Designing a minibinder against a Lachnospiraceae DUF1492 protein

The site on this DUF1492 domain-containing protein from Lachnospiraceae posed a problem of mixed chemistry. Its helices present aromatic and aliphatic side chains among arginines, lysines and glutamates, so a binder must cover nonpolar surface without stranding the neighboring charges. All structures and outcomes here were computed, and the verdicts reflect predicted interface scores rather than measured affinities.

Target sequence: MLNHITTNQCRMLLQEANFIKKQYPKRIKEFQEILKEDRSLIEMSVDISAKISTNTGGHTGEIKDLENERIKNQILIRNLKTEILYMDNRLLQIKILENMMIRLKSMQVQCIEQTYFERKKPLQICQKLYISRSAYYRYLNKGIEELTKLYNQNIVSDAETENEEK

Starting binder, 67 residues: MKKYTIEELMQMVEDLDAAELRSFAERLSLSSAVSEAVKSSKEVTPELIELGDAFGDVLEKMKKEQQ

Folding the sequences together gives this model.
């Protein structure tokens, strides 16, 4: 299900992890609300259609307005559903990366956590960890490189395990 | 708060389709702008439908590619 990632994609996932986690429940709630609105529009359309068959006149504008709202809602439903499925995939990738963090060296983990999850500036991190800026970037970049490798090995290992029984 | 015309949003969707890498925050910002354009429109024009469909197509493409 998941493709390999590059080191740049790994950085982006880590940088955006907390934002995606925060946005996901909001998008789920929005999707549920739009589905409820669409069901309500369907019910109103049925009620108006029943009135038209027994009465004449006065309903053409209401039907047009409801049809327009339904078309708009169908656009929103499709796009939001696809966005939620996209976020599901990103959250899975983030979970895998977080699980692989345990396999990194301690200083690599601390540099990654303080940079991406705690959003500290490099100077603050260097002061807190008692390392030079050069050492900080070395730990960070090597940590990301190793994390990317572990992520990609995890995906390939699952596929290779299925094939090894040949 | 910046509002975009449908033409500007369509260009932004086309740019996203061509992009190699974009942040989730940028994609969400575009998604929110497209949704606002759809919700706030008084009439359902062919341009509005085209925008919504084009953005939906890009989202589905990106989902399949598993960025």
């Amino acid at each position: 299900m998941l493709n390999h990632i590059t080191t740049n994609q790994c950085r982006m996932l880590l940088q955006e992890a907390n934002f995606i986690k925060k946005q996901y429940p909001k998008r789920i709630k929005e999707f549920q609300e739009i589905l409820k609105e669409d069901r309500s529009l369907i019910e109103m359309s049925v009620d108006i259609s029943a009135k038209i068959s027994t009465n004449t006149g006065g309903h053409t504008g209401e039907i047009k307005d409801l049809e327009n709202e339904r078309i708009k809602n169908q656009i929103l439903i499709r796009n939001l559903k696809t966005e939620i499925l996209y976020m599901d995939n990103r959250l899975l990738q983030i979970k895998i990366l977080e699980n692989m963090m345990i396999r990194l060296k301690s200083m690599q983990v601390q540099c990654i956590e303080q940079t991406y999850f705690e959003r500290k500036k490099p100077l603050q991190i260097c002061q807190k960890l008692y390392i030079s800026r050069s050492a900080y970037y070395r730990y960070l970049n090597k940590g990301i490189e190793e994390l990317t490798k572990l992520y990609n090995q995890n995906i390939v290992s699952d596929a290779e395990t299925e094939n090894e029984e040949k | 708060m910046k509002k975009y015309t449908i033409e500007e949003l369509m260009q932004m969707v086309e740019d996203l389709d061509a992009a190699e890498l974009r942040s989730f925050a940028e994609r969400l910002s575009l998604s929110s702008a497209v949704s606002e354009a759809v919700k706030s429109s008084k009439e359902v024009t062919p341009e509005l439908i085209e925008l919504g469909d084009a953005f939906g197509d890009v989202l589905e493409k990106m989902k399949k590619e598993q960025q």

The binder's second helix ran past target F19, R27 and L76, and its third past target R78, T82 and Y86. Every replacement was made in the binder, and each variant was compared with the baseline, the best design up to that point.

1. R22H changed a loop residue with no steady target contact, and L28Y a second-helix leucine lying against target F19, Q23 and R27. The variant was superior by the score and became the baseline. Y28 kept those neighbors and hydrogen-bonded to target Q23 and R27, while H22 only grazed target M12. A broad ring probably suited this ledge of aromatic, amide and guanidinium groups, although the replacements were not separated.

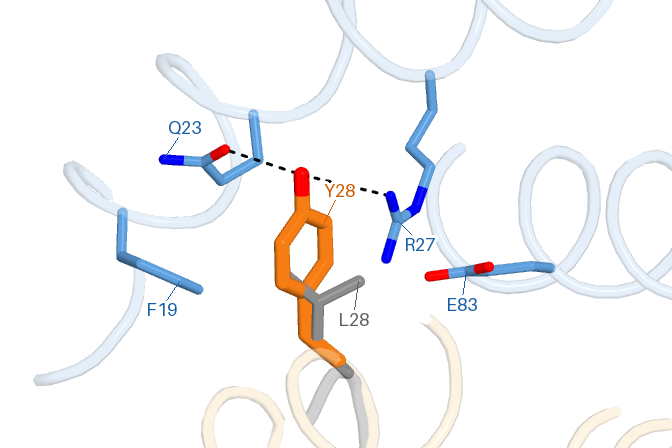
L28Y beside target F19, Q23, R27 and E83, with the old side chain in gray, the new one in orange and target residues in blue. Each close-up shows one of several predicted models, with close polar atoms joined by dashes; a bond that most other predictions lack is treated as absent in the text.

2. S32P and K39D both fell in the second helix, where the serine hydrogen-bonded to target R27 and the lysine rested on target L76, its backbone bonded to target K72. The pair was predicted to destabilize the complex greatly and was discarded. P32 lost the hydrogen bond, D39 no longer covered L76, and binder R27 lost a salt bridge to target E83. Proline may have distorted the helix, and aspartate lacks lysine's long aliphatic stem.

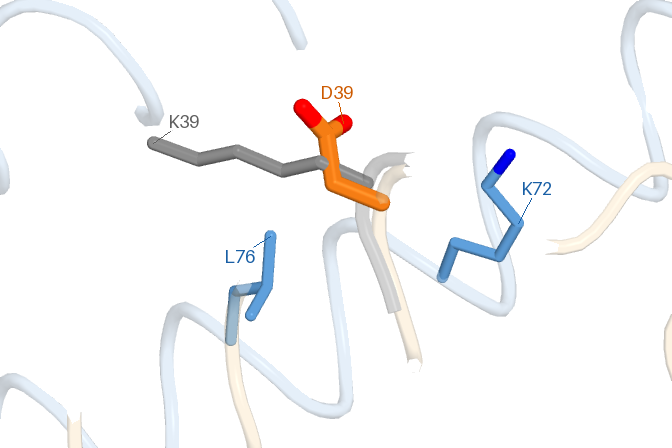
K39D with target K72 and L76.

3. Y28M replaced the ring beside target F19, Q23 and R27, and V44I enlarged a loop valine nestled against target N68, I71 and K72. This variant was inferior by the score, and the baseline stood. I44 kept the same partners, whereas M28 touched target F19, R27 and E83 without the tyrosine's hydrogen bonds. A flexible chain was perhaps a poor substitute for a flat ring.

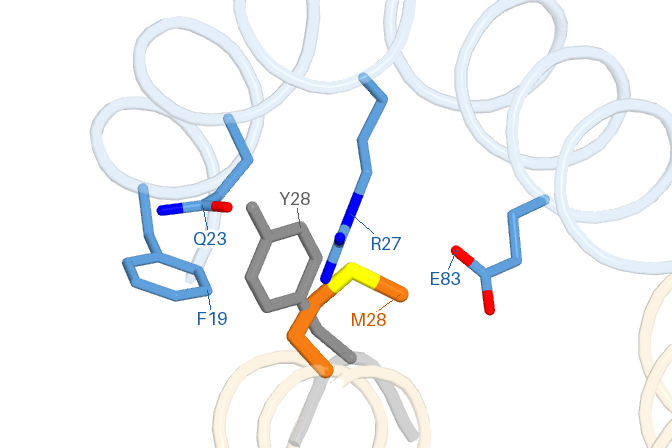
Y28M among target F19, Q23, R27 and E83.

4. S35I changed a second-helix serine that just brushed target L76, and K63L a third-helix lysine lying over target T82 and L85. Together they were predicted to stabilize the complex, and both were carried forward. I35 settled against target L76 and L80, L63 lay against target L85 and Y86, and binder S31 gained a hydrogen bond to target R27. Each replacement put hydrocarbon opposite leucine, so either could have helped by burying nonpolar surface.

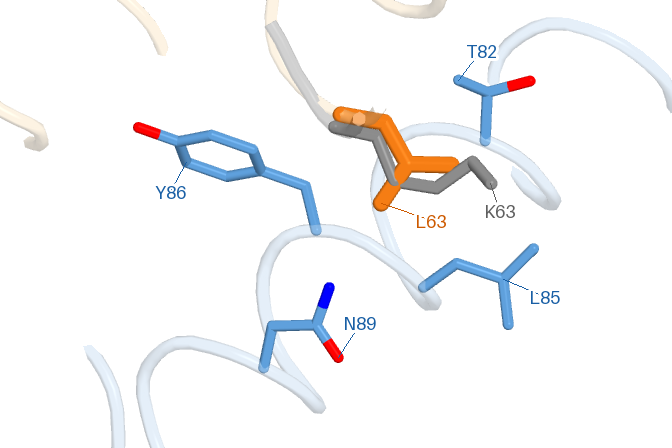
K63L near target T82, L85, Y86 and N89.

5. Y28R put a charge where the ring met target F19, Q23 and R27, while V44A trimmed the valine facing target N68, I71 and K72. By the score the result was inferior, and it was dropped. Binder R28 still bonded to Q23 but sat close to the like charge of target R27, and A44 no longer reached K72. Repulsion and reduced packing were both plausible costs.

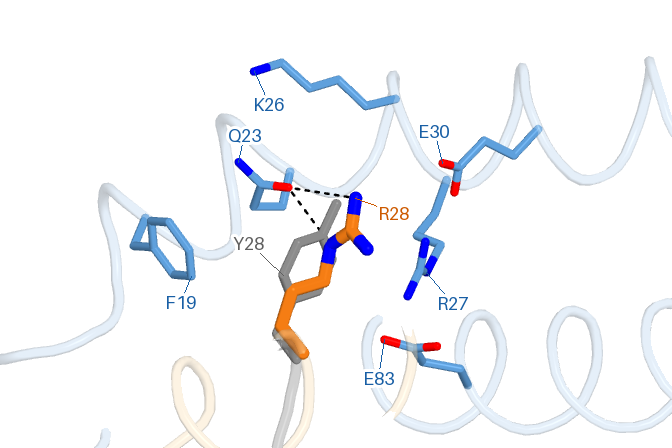
Y28R with target F19, Q23, K26, R27, E30 and E83.

6. I35P replaced the isoleucine on target L76 and L80, and V44A again shortened the valine beside target N68, I71 and K72. The variant was far inferior by the score and was not kept. It could not be placed reliably on the target, so no new contacts could be read. Proline cannot donate a helical backbone hydrogen bond, and I suspect it disturbed the second helix, though the alanine may have contributed.

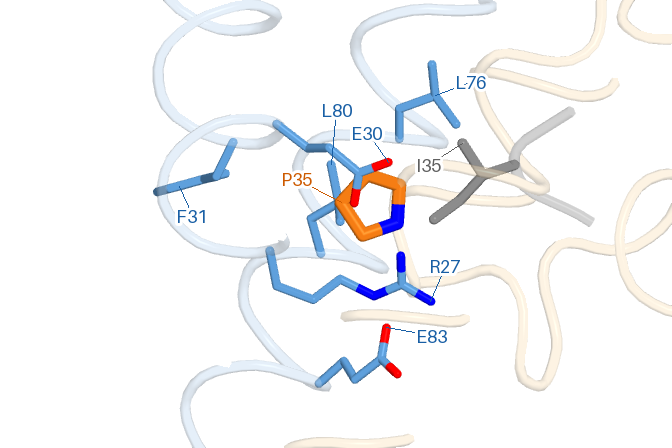
I35P, laid onto the baseline's pose, near target R27, L76, L80 and E83.

7. Y28R again removed the ring from target F19, Q23 and R27, now with F55L at a third-helix phenylalanine that scarcely met target N79. A large destabilization was predicted, leaving the baseline in place. Binder R28 once more approached target R27, and L55 made fuller contact with N79. These contacts did not explain why the loss exceeded that of variant 5; the phenylalanine may have supported the binder's own fold.

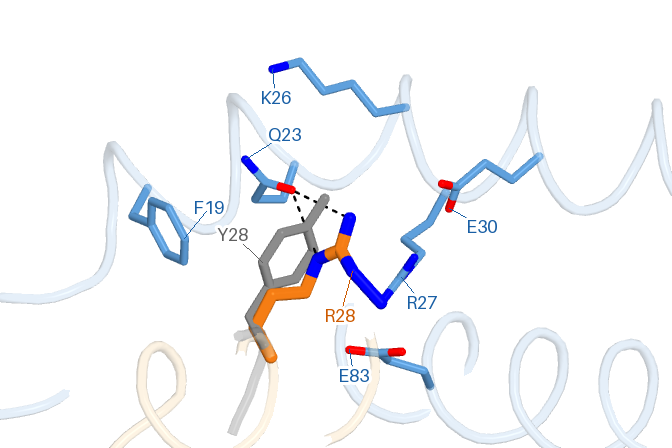
Y28R beside target F19, Q23, K26, R27, E30 and E83.

8. S23K altered a loop serine in light contact with target M12 and E16, and V44H the valine against target N68, I71 and K72. The combination proved far inferior by the score and was set aside. No dependable binding arrangement emerged. A bulkier, polar imidazole might have fitted poorly against I71, but the lysine could equally have been responsible.

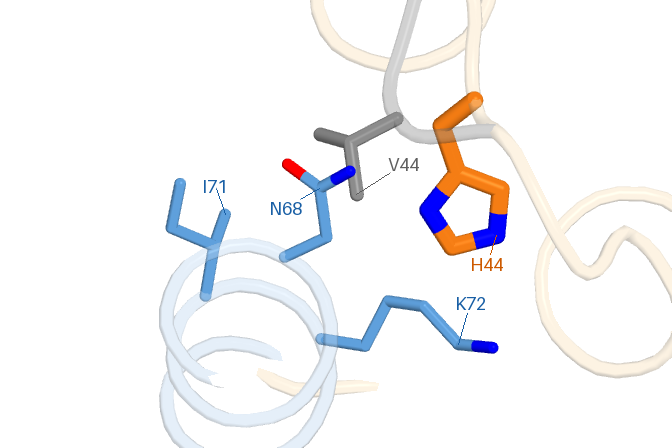
V44H, laid onto the baseline's pose, with target N68, I71 and K72.

9. In the third helix, I49V shortened a residue skimming target I71 and I75, and E60K reversed a charge that paired with target R78 and lay over T82. The score was essentially unchanged, so the baseline stayed. V49 grazed I75, K60 grazed T82, and both binder positions 57 and 60 lost their salt bridges to R78. Those ion pairs apparently added little, perhaps because water competed for them.

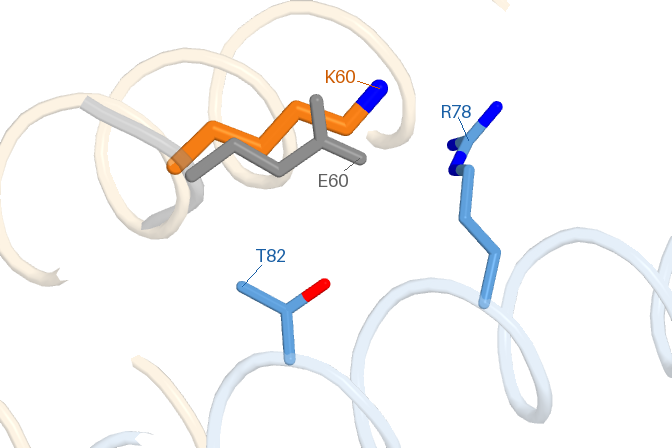
E60K with target R78 and T82.

10. R27M replaced the binder arginine resting on target Y86, and Q66V a third-helix glutamine that touched and hydrogen-bonded to target Y86 and N89. This variant was predicted to stabilize the complex and became the new baseline. M27 lay against target E83 and Y86, while V66 kept contact with Y86 and N89 and formed a main-chain hydrogen bond with target N3. At the other end of the interface, binder S23 and A25 gained bonds to target E16. Removing long polar side chains around Y86 may have eased its burial, though neither replacement was tested alone.

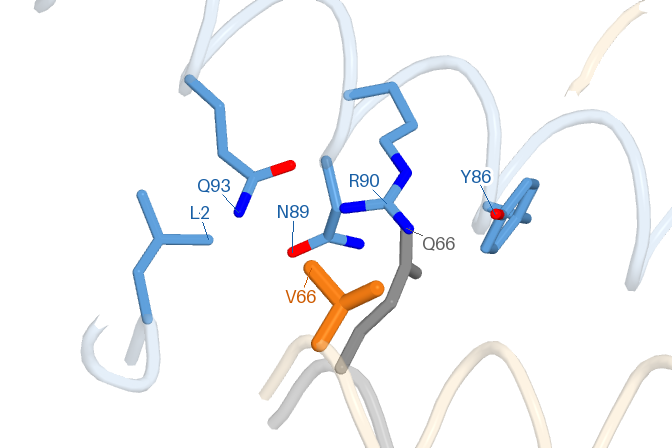
Q66V near target L2, Y86, N89, R90 and Q93.

11. M27S shortened the methionine on target E83 and Y86, and V66L enlarged the valine beside target Y86 and N89. The score made no real distinction, and neither was adopted. S27 had no persistent target contact, while L66 kept the backbone bond to target N3 and touched Y86 and R90. Methionine's packing therefore seemed dispensable, unless the leucine compensated.

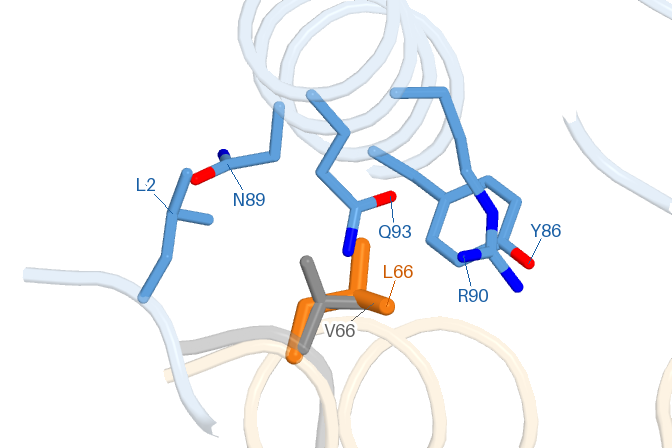
V66L with target L2, Y86, N89, R90 and Q93.

12. L21I changed a loop leucine touching target Q9 and M12, and E65I a third-helix glutamate whose backbone bonded to target N3. Predicted stability stayed level, as did the baseline. I21 retained M12 but lost Q9, and I65 kept the bond to N3, as expected of an interaction that did not use the side chain.

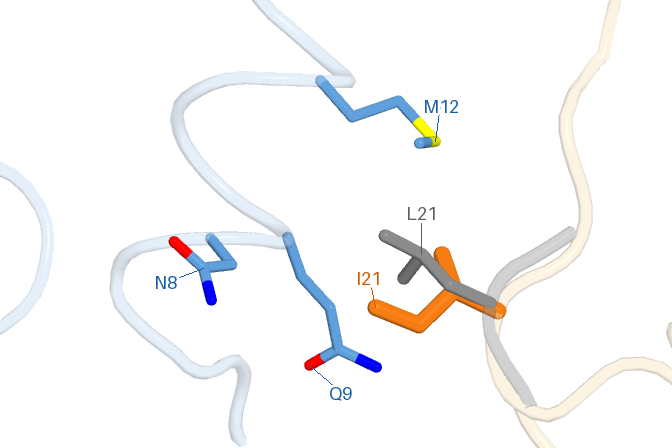
L21I beside target N8, Q9 and M12.

13. Y28L restored the original leucine opposite target F19, Q23 and R27, and F55N changed the phenylalanine at the edge of target N79. The pair was predicted to destabilize the complex and was rejected. N55 hydrogen-bonded to N79, but L28 lost the side-chain bonds to Q23 and R27, and binder F24 shifted from target F19 and M87 toward M12, L13 and E16. Losing either aromatic ring could have loosened the arrangement.

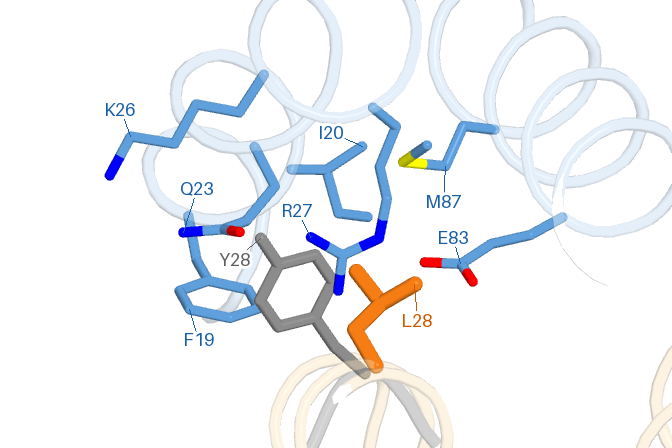
Y28L among target F19, Q23, R27, E83 and M87.

14. H22R reverted a loop histidine that lightly touched target M12 and Y86, and V66M lengthened the valine against target Y86 and N89. The variant was comparable by the score and was not retained. R22 remained marginal, while M66 kept the valine's contacts and reached target R90; binder L63 lost contact with Y86. Position 66 appeared to accept nonpolar side chains of several shapes.

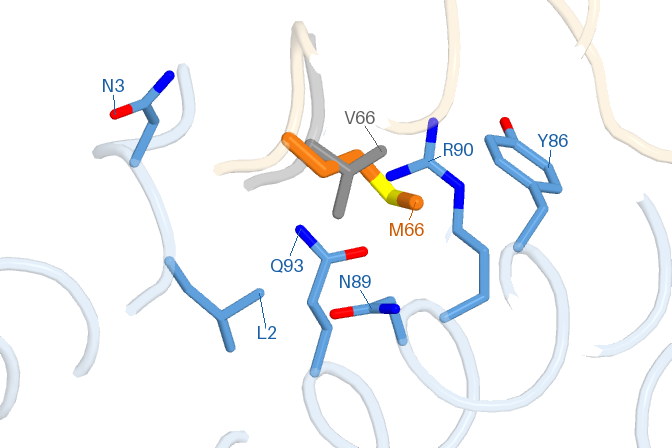
V66M near target L2, N3, Y86, N89 and R90.

15. H22R, at that same peripheral histidine, was paired with F24N, where the ring lay against target F19, I20 and M87 and the backbone bonded to target E16. Neither stabilization nor destabilization was predicted, and the baseline held. R22 again just brushed target M12. N24 kept the backbone bond, touched I20 and added hydrogen bonds to target E16 and Y86, which may have offset the lost aromatic packing.

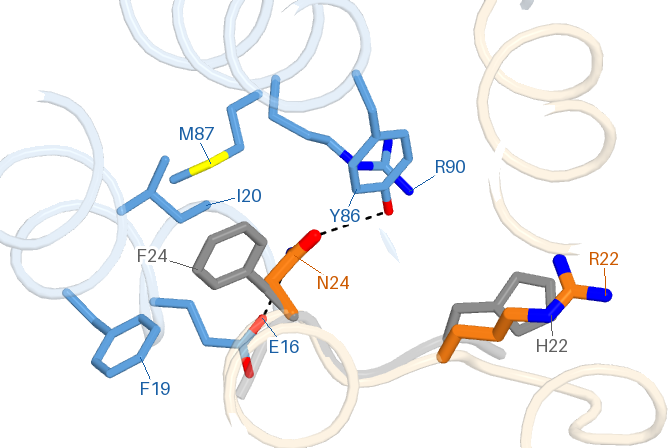
F24N and H22R, with target E16, F19, I20, Y86, M87 and R90.

16. Y28F removed the hydroxyl from the ring facing target F19, Q23 and R27, and Q67L changed the terminal residue, whose backbone bonded to target N3. The score was about the same, so the baseline was kept. F28 preserved the packing and the backbone bond to R27 without the side-chain hydrogen bonds, while L67 only skimmed the target's N-terminus and N89. This suggested that the ring mattered more than its hydroxyl.

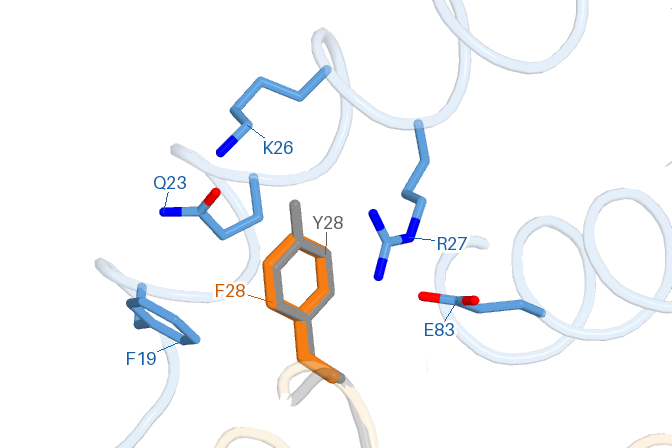
Y28F with target F19, Q23, K26, R27 and E83.

17. F24I replaced the ring on target F19, I20 and M87, and G52N a third-helix glycine whose backbone bonded to target N79. The variant tied with the baseline by the score and was not taken up. I24 kept its backbone bond to target E16 and lay against M12, I20, Y86 and R90; N52 added bonds to target N79 and the backbone of I75. Binder Y28 and S31 lost hydrogen bonds to target R27, so gains and losses may have cancelled.

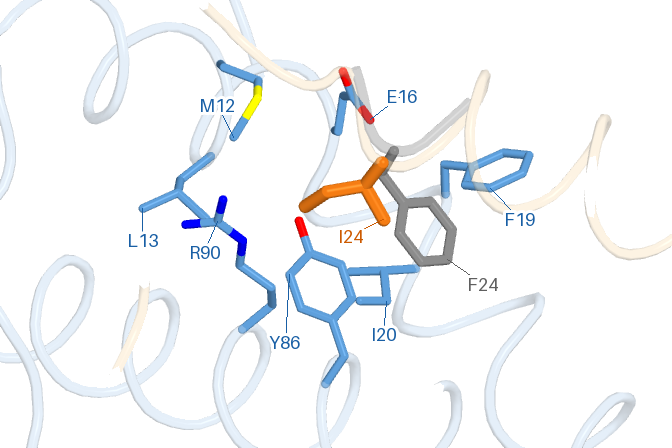
F24I among target M12, E16, F19, I20, Y86 and R90.

The best design was variant 10, carrying R22H, R27M, L28Y, S35I, K63L and Q66V. It was far superior to the start by the score, and its interface was predicted with confidence.

Final binder: MKKYTIEELMQMVEDLDAAELHSFAEMYSLSSAVIEAVKSSKEVTPELIELGDAFGDVLEKMLKEVQ

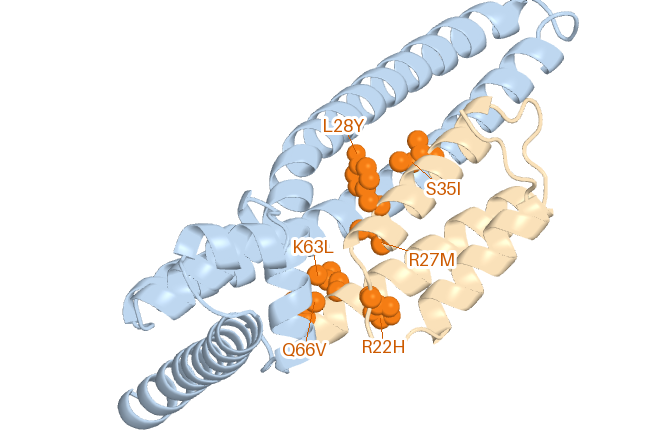
The final complex, with the target in pale blue, the binder in pale orange and side chains that differ from the start as orange spheres.

Because replacements came in pairs, the lessons for single positions remain inferences. The predictions most consistently favored an aromatic ring, tyrosine or phenylalanine, at binder position 28, against target F19, Q23 and R27. They also favored nonpolar side chains at binder 35, facing target L76 and L80, and at binder 63 and 66, flanking target Y86. Valine was the safest choice at binder 44, beside target I71, since every variant that changed it was inferior by the score.

The models allowed more freedom at binder 21, 22, 24, 27, 60, 65 and 67, and extra hydrogen bonds or salt bridges to target R78 were poor guides to the outcome. They argued against proline within the second helix and against a positive charge at binder 28 beside target R27. Less certainly, they discouraged giving up binder K39 or F55, or putting lysine at binder 23.